# Substitutions in a minibinder against the ATP synthase epsilon chain

The surface covered on this target, the ATP synthase epsilon chain from Micrococcales, consisted mostly of β-strands and mixed hydrophobic side chains with polar and charged ones. An 89-residue minibinder lay across it using helices 2 and 3. All structures and outcomes here were computed, and none was verified by measurement.

Target sequence: MSTLQVELVAADRKVWEGPANQVSARSIDGDLGILPGHQPILAVLVQGEVRIHHDGTVGTAVIDNGFLSVNKDVVTIVAEDVDASKLGA

Starting binder: SARKELKKAVKKVLSKKELNTIPEFMAYLMAKFTYKFLENLEKAEGEPEKEEEFKDLLRVVAKQIEQFLEEVGDEDMEKIASLIKKVIQ

Predicted starting complex, target first:
């Protein structure tokens, strides 16, 4: 089974990248759960947690206003205020 | 220069006072991050490794803008995407 490739980008750096089985986030239209094979989407994210399931664990980042894209199993999240202290540290 | 033209194009989008739809808000956010990355690229002048880092971030947002444009017609964002490509060459 293929995996997602995740990029988490803040205003000044790429905060995290790597393979994942699932990503969840809060969008303006409701909660999102992304699995491999998900159709292409663009979503506006609101303040909340981004959860990345990788290496048998769940990493968490807290973000404020941003957006998420999915295309060909690449998940890219861009957000201004990213607290990734619980994301693989 | 392409950087000056990009800054002007981004400022035009950022100056809009009404954000009434999700596509309008998404375009605003994409322009906002483009501006932040461009400012950091300008501050990194003379530091080749930093310049490449910010050009990479511009590539990330350009791919998301191109995905946006597949679903939403937006002349201002088309110009921004085109100018980003010139800046990162």

Each mutant was built on the best design so far, the incumbent, and compared with it.

## p.Gln64Ser

In the model, p.Gln64Ser rendered the binder more potent than the starting design, and this mutant became the incumbent. On helix 3, glutamine had touched target Phe67 and hydrogen-bonded to target Ser69 and the Thr76 backbone. Serine kept only the Phe67 contact, while binder Met26 gained target Phe67 and binder Leu29 shifted to target Val44. These changes did not clearly explain the gain.

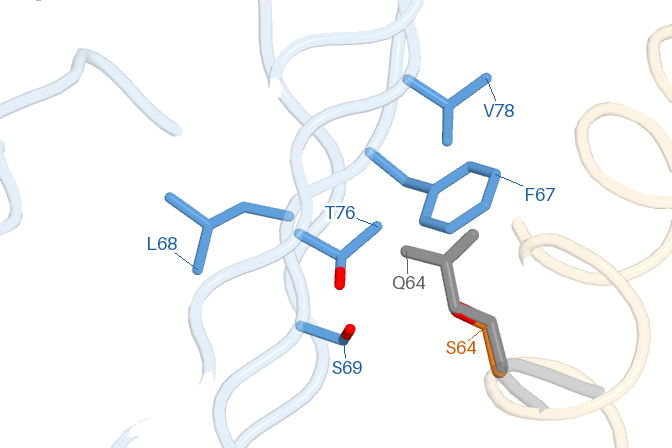
Position 64 in p.Gln64Ser, with the old side chain gray, the new one orange, and target residues including Phe67, Ser69 and Thr76 blue. Dashes in these pictures mark polar contacts in a single prediction; only those that persist from model to model count as bonds in the text.

## p.Leu57Val

The p.Leu57Val mutant's predicted affinity sank below the incumbent's. Leucine on helix 3 had reached target Val9, Arg13 and Lys14, whereas valine met only Val9. It was probably too short to rest against the aliphatic stems of the two basic residues, so leucine stayed.

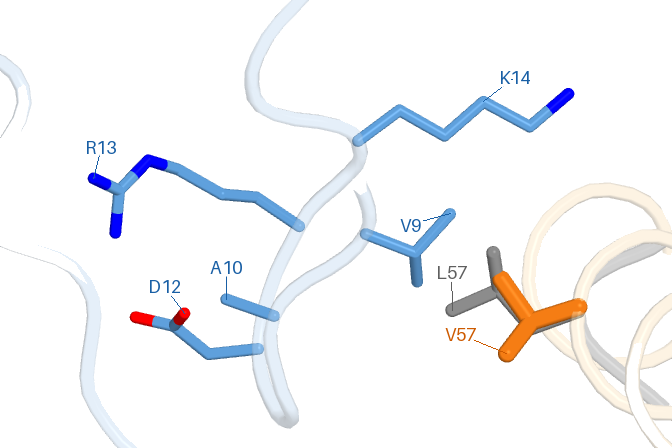
The p.Leu57Val substitution beside target Val9, Arg13 and Lys14.

## p.Phe33Gln

For p.Phe33Gln, the predicted outcome was essentially unchanged affinity, and the incumbent stood. The helix 2 ring had covered target Gly66, Phe67, Val78, Ala79 and Glu80. Glutamine kept Val78 and hydrogen-bonded to the target backbone at Ala10 and Ala79, which plausibly compensated for the lost packing.

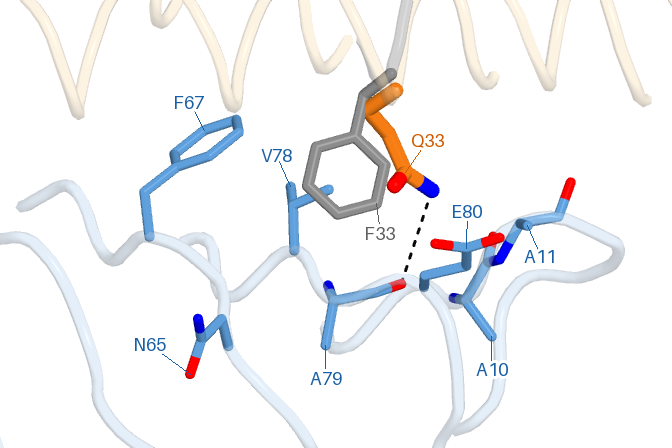
The p.Phe33Gln substitution among target Ala10, Phe67, Val78 and Ala79.

## p.Phe37Leu

The p.Phe37Leu substitution left computed affinity about as it was and was not kept. Phenylalanine on helix 2 had touched target Val9 and Ala11. Leucine retained only Ala11, and binder Phe33 lost target Phe67. A smaller hydrophobic residue apparently sufficed beside this loop.

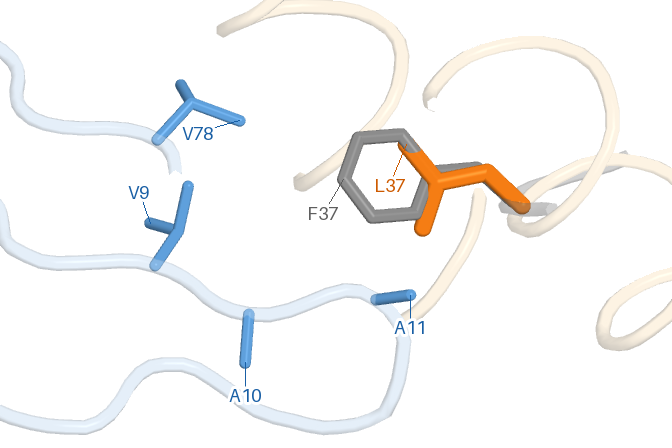
The p.Phe37Leu substitution next to target Val9 and Ala11.

## p.Ser64Thr

Compared with the incumbent, p.Ser64Thr produced roughly equivalent modelled binding, so serine remained. Both small side chains lay against target Phe67, suggesting room for the extra methyl group. Elsewhere, binder Gln67 picked up target Leu42 and Asn71, while binder Met30 lost Leu42.

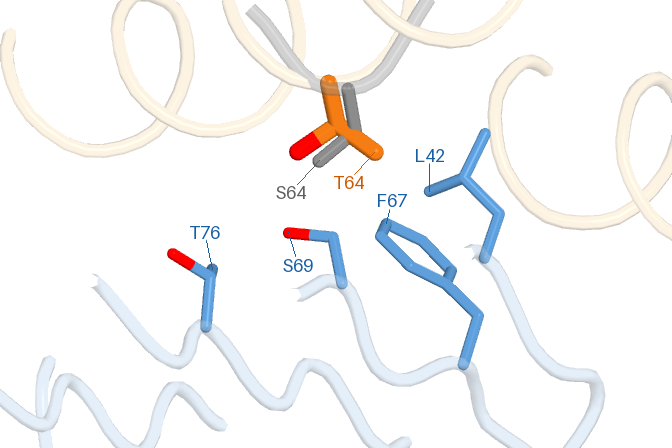
The p.Ser64Thr substitution near target Phe67 and Ser69.

## p.Val60Arg

With p.Val60Arg, predicted binding suffered, and valine stayed. On helix 3, valine had only grazed target Glu7, Val9, Thr76 and Val78. Arginine formed a salt bridge with Glu7, but binder Leu57 lost target Arg13 and binder Met30 lost target Leu42. Fitting a long, charged group into this partly hydrophobic spot may have cost more than the ion pair returned.

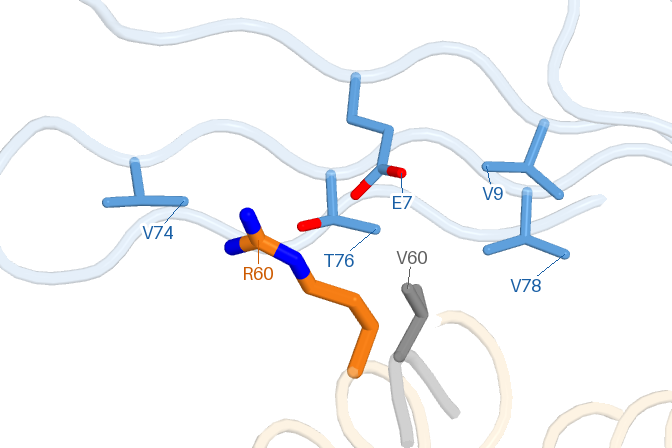
The p.Val60Arg substitution with target Glu7, Val9, Thr76 and Val78.

## p.Ile22Pro and p.Leu57Phe

Together, p.Ile22Pro and p.Leu57Phe were predicted to leave the binder about equally potent, and neither was adopted. Ile22 on helix 2 had brushed target Ile28, Asp29 and Val44, while proline brushed only Val44. Phenylalanine at 57 preserved leucine's contacts with target Val9, Arg13 and Lys14. That fitted a need for reach there, although neither substitution was tested alone.

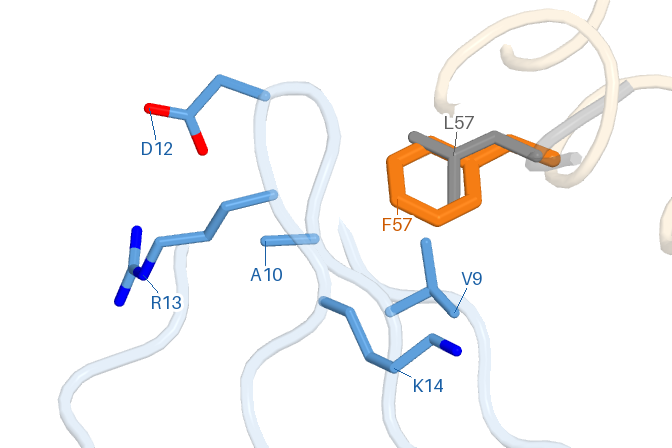
The p.Leu57Phe substitution beside target Val9, Arg13 and Lys14.

## p.Met26Trp and p.Gln67Met

The computed affinity of the mutant carrying p.Met26Trp and p.Gln67Met fell far below the incumbent's, and both were dropped. Binder Met26 on helix 2 had contacted target Leu42, Ala43, Val44 and Phe67, of which tryptophan kept Leu42 and Val44. Binder Gln67 on helix 3 had hydrogen-bonded to the backbone of target Ile41 and Val70. Methionine lay against those residues, plus Pro40 and Asn71, without the bonds. Bulk at 26, the missing amide at 67, or both could have been responsible.

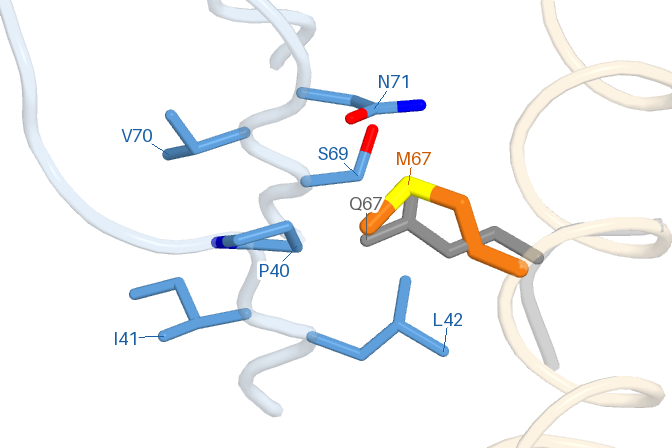
The p.Gln67Met substitution among target Pro40, Ile41, Val70 and Asn71.

## p.Phe33Asp and p.Phe54Met

For p.Phe33Asp with p.Phe54Met, the prediction was a loss of affinity, so the incumbent held. Aspartate reduced the broad footprint of binder Phe33 to target Val78, without the backbone bonds glutamine had made. Its charge may also have been unwelcome near target Glu80. On helix 3, methionine only skimmed target Asp12, where Phe54 had rested, so the loss could not be assigned to either substitution.

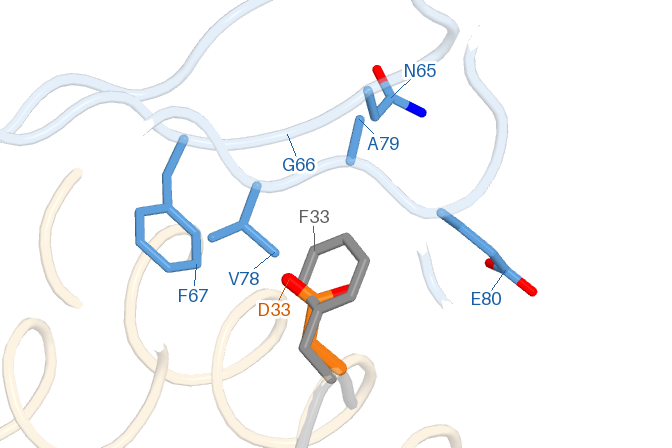
The p.Phe33Asp substitution near target Phe67, Val78 and Glu80.

## p.Lys32Ser and p.Phe68Tyr

The pair p.Lys32Ser and p.Phe68Tyr left expected affinity much as it was and was not carried forward. Serine on helix 2 gave up lysine's salt bridge to target Glu80 and found no lasting partner. Tyrosine on helix 3 sat against target Leu42 as phenylalanine had. The salt bridge seemed dispensable, unless tyrosine masked its loss.

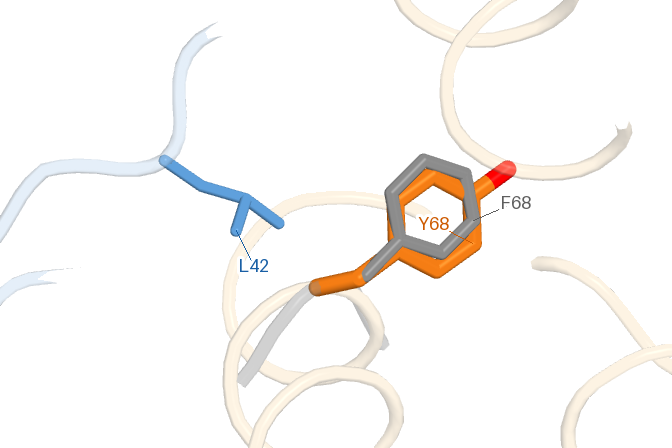
The p.Phe68Tyr substitution beside target Leu42.

## p.Gln67Tyr

Against the incumbent, p.Gln67Tyr produced looser predicted binding and was discarded. The ring contacted target Pro40, Ile41 and Leu42, but glutamine's bonds to the target backbone at Ile41 and Val70 disappeared. Binder Met30 also lost target Leu42, though that had happened in neutral mutants too. The likelier cause was therefore the missing amide, which can both donate and accept hydrogen bonds.

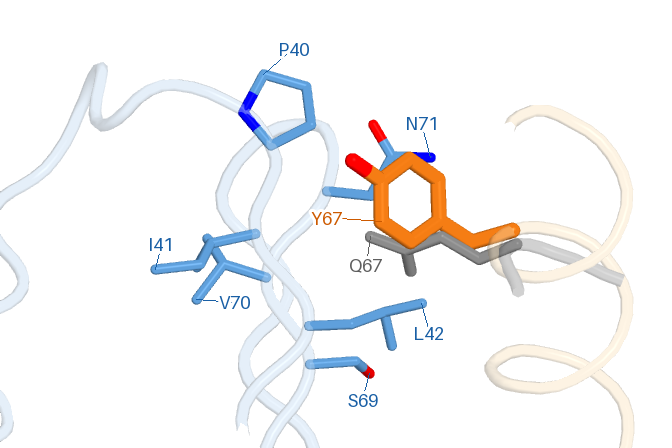
The p.Gln67Tyr substitution with target Pro40, Ile41, Leu42 and Val70.

## p.Phe25Ile and p.Met26Leu

With p.Phe25Ile and p.Met26Leu, modelled binding improved, and both joined Ser64 in the new incumbent. On helix 2, isoleucine kept phenylalanine's contact with target Val44. Leucine held target Leu42 and Val44 but gave up methionine's contacts with Ala43 and Phe67, while binder Leu29 moved from target Val44 to Gly66. Compact, branched side chains may have fitted this aliphatic patch better, but neither substitution could be credited alone.

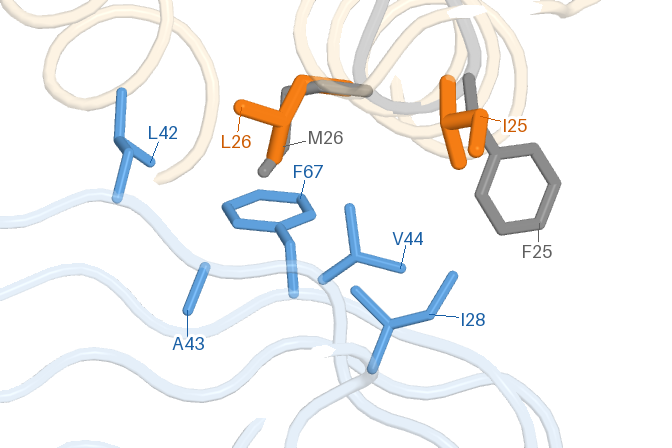
The p.Phe25Ile and p.Met26Leu substitutions near target Leu42, Ala43 and Val44.

## p.Ser64Gln

The reversion p.Ser64Gln rendered the binder about as potent as the incumbent in the model, so serine stayed. By now serine both touched target Phe67 and hydrogen-bonded to target Ser69. Glutamine did the same and added target Thr76, while binder Leu26 gained target Phe67 and binder Leu57 lost target Lys14. Serine's earlier advantage may thus have depended on the residues at 25 and 26.

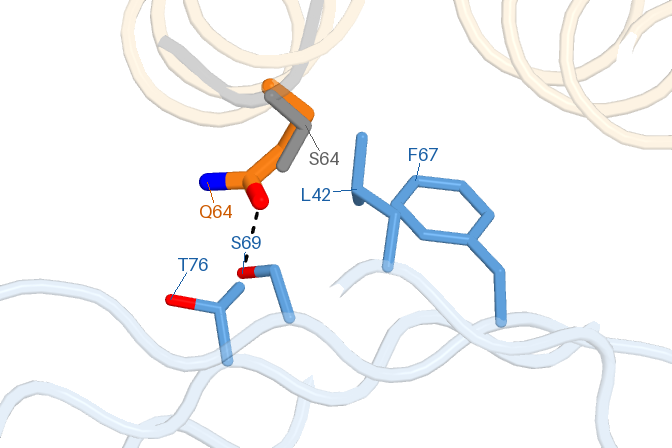
The p.Ser64Gln substitution beside target Phe67, Ser69 and Thr76.

## p.Leu57Trp

The p.Leu57Trp mutant's expected affinity dropped below the incumbent's, and leucine was retained. Tryptophan met target Val9, Arg13 and Lys14 just as leucine had, so the local contacts did not explain the result. Binder Ser64 did lose its bond to target Ser69, hinting that the large indole disturbed the seating of helix 3.

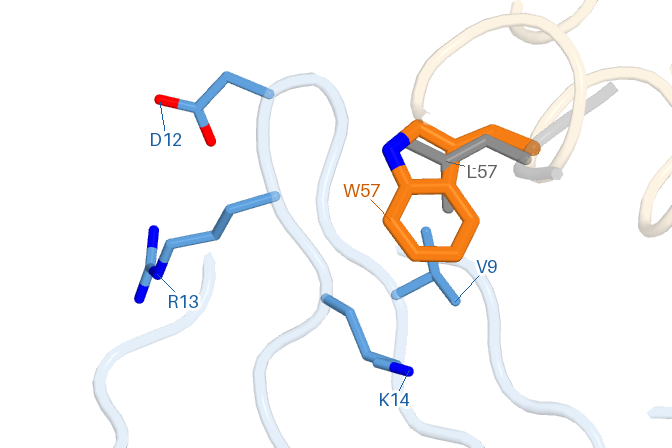
The p.Leu57Trp substitution next to target Val9, Arg13 and Lys14.

## p.Lys32Tyr

For p.Lys32Tyr, the predicted outcome was no appreciable change in affinity, and lysine remained. Tyrosine still lay against target Glu80, with a hydrogen bond replacing the salt bridge. Like the earlier serine, it suggested that this position did not need a positive charge.

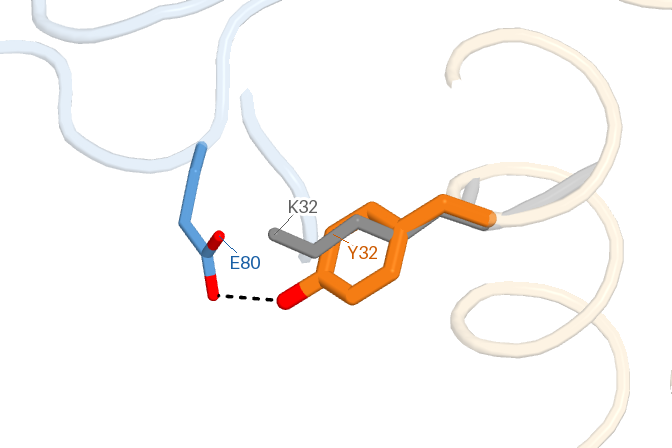
The p.Lys32Tyr substitution beside target Glu80.

## p.Ile22Tyr and p.Gln67Glu

Combining p.Ile22Tyr and p.Gln67Glu weakened computed affinity, and neither was kept. Where isoleucine had touched target Val44, tyrosine added Ile28, Ala43 and a bond to the Val44 backbone. Glutamate lost glutamine's hold on target Ile41, Leu42 and Val70 and met only Asn71, while binder Ser64 lost its bond to target Ser69. A carboxylate cannot donate hydrogen bonds, which made position 67 the likelier cause, though the pair was not separated.

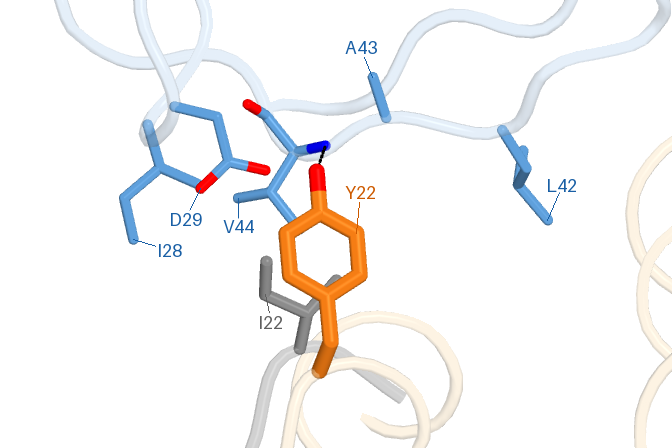
The p.Ile22Tyr substitution near target Ile28, Ala43 and Val44.

## What this target wanted from a binder

The best design carried p.Phe25Ile, p.Met26Leu and p.Gln64Ser. It ranked far above the start, with a confidently predicted interface.

Final binder: SARKELKKAVKKVLSKKELNTIPEILAYLMAKFTYKFLENLEKAEGEPEKEEEFKDLLRVVAKSIEQFLEEVGDEDMEKIASLIKKVIQ

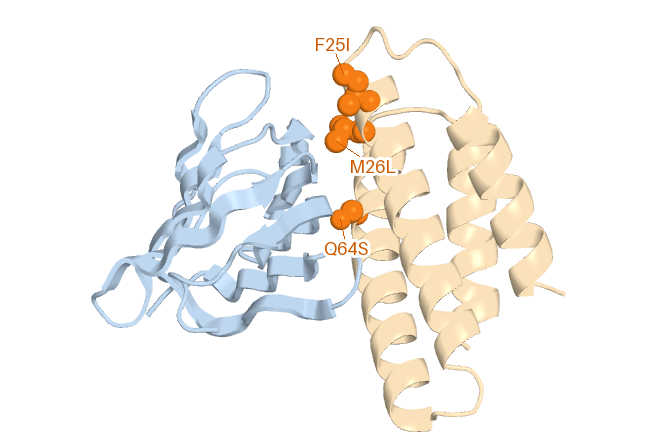
The final complex, with the target pale blue, the binder pale orange and the side chains that differ from the start as orange spheres.

On binder helix 2, the predictions favored Ile25 and Leu26 as a pair over target Leu42 and Val44, with binder Leu29, Met30 and Phe33 around target Phe67. Binder position 33 accepted either a broad ring or an amide bonded to backbone, and 37 accepted phenylalanine or leucine. Positions 22 and 32 appeared permissive.

On helix 3, they favored Gln67 bonded to the backbone of target Ile41 and Val70, since every mutant that replaced it fared worse. Binder position 57 suited a hydrophobic residue of about leucine or phenylalanine size, spanning target Val9, Arg13 and Lys14. Serine served at binder position 64, matched by threonine in one background and glutamine in another, and an aromatic residue at 68 covered target Leu42.

The predictions argued against valine or tryptophan at binder position 57, arginine at 60 and loss of the amide at 67. They also cast doubt on tryptophan at 26 and aspartate at 33, although each was seen only alongside another substitution.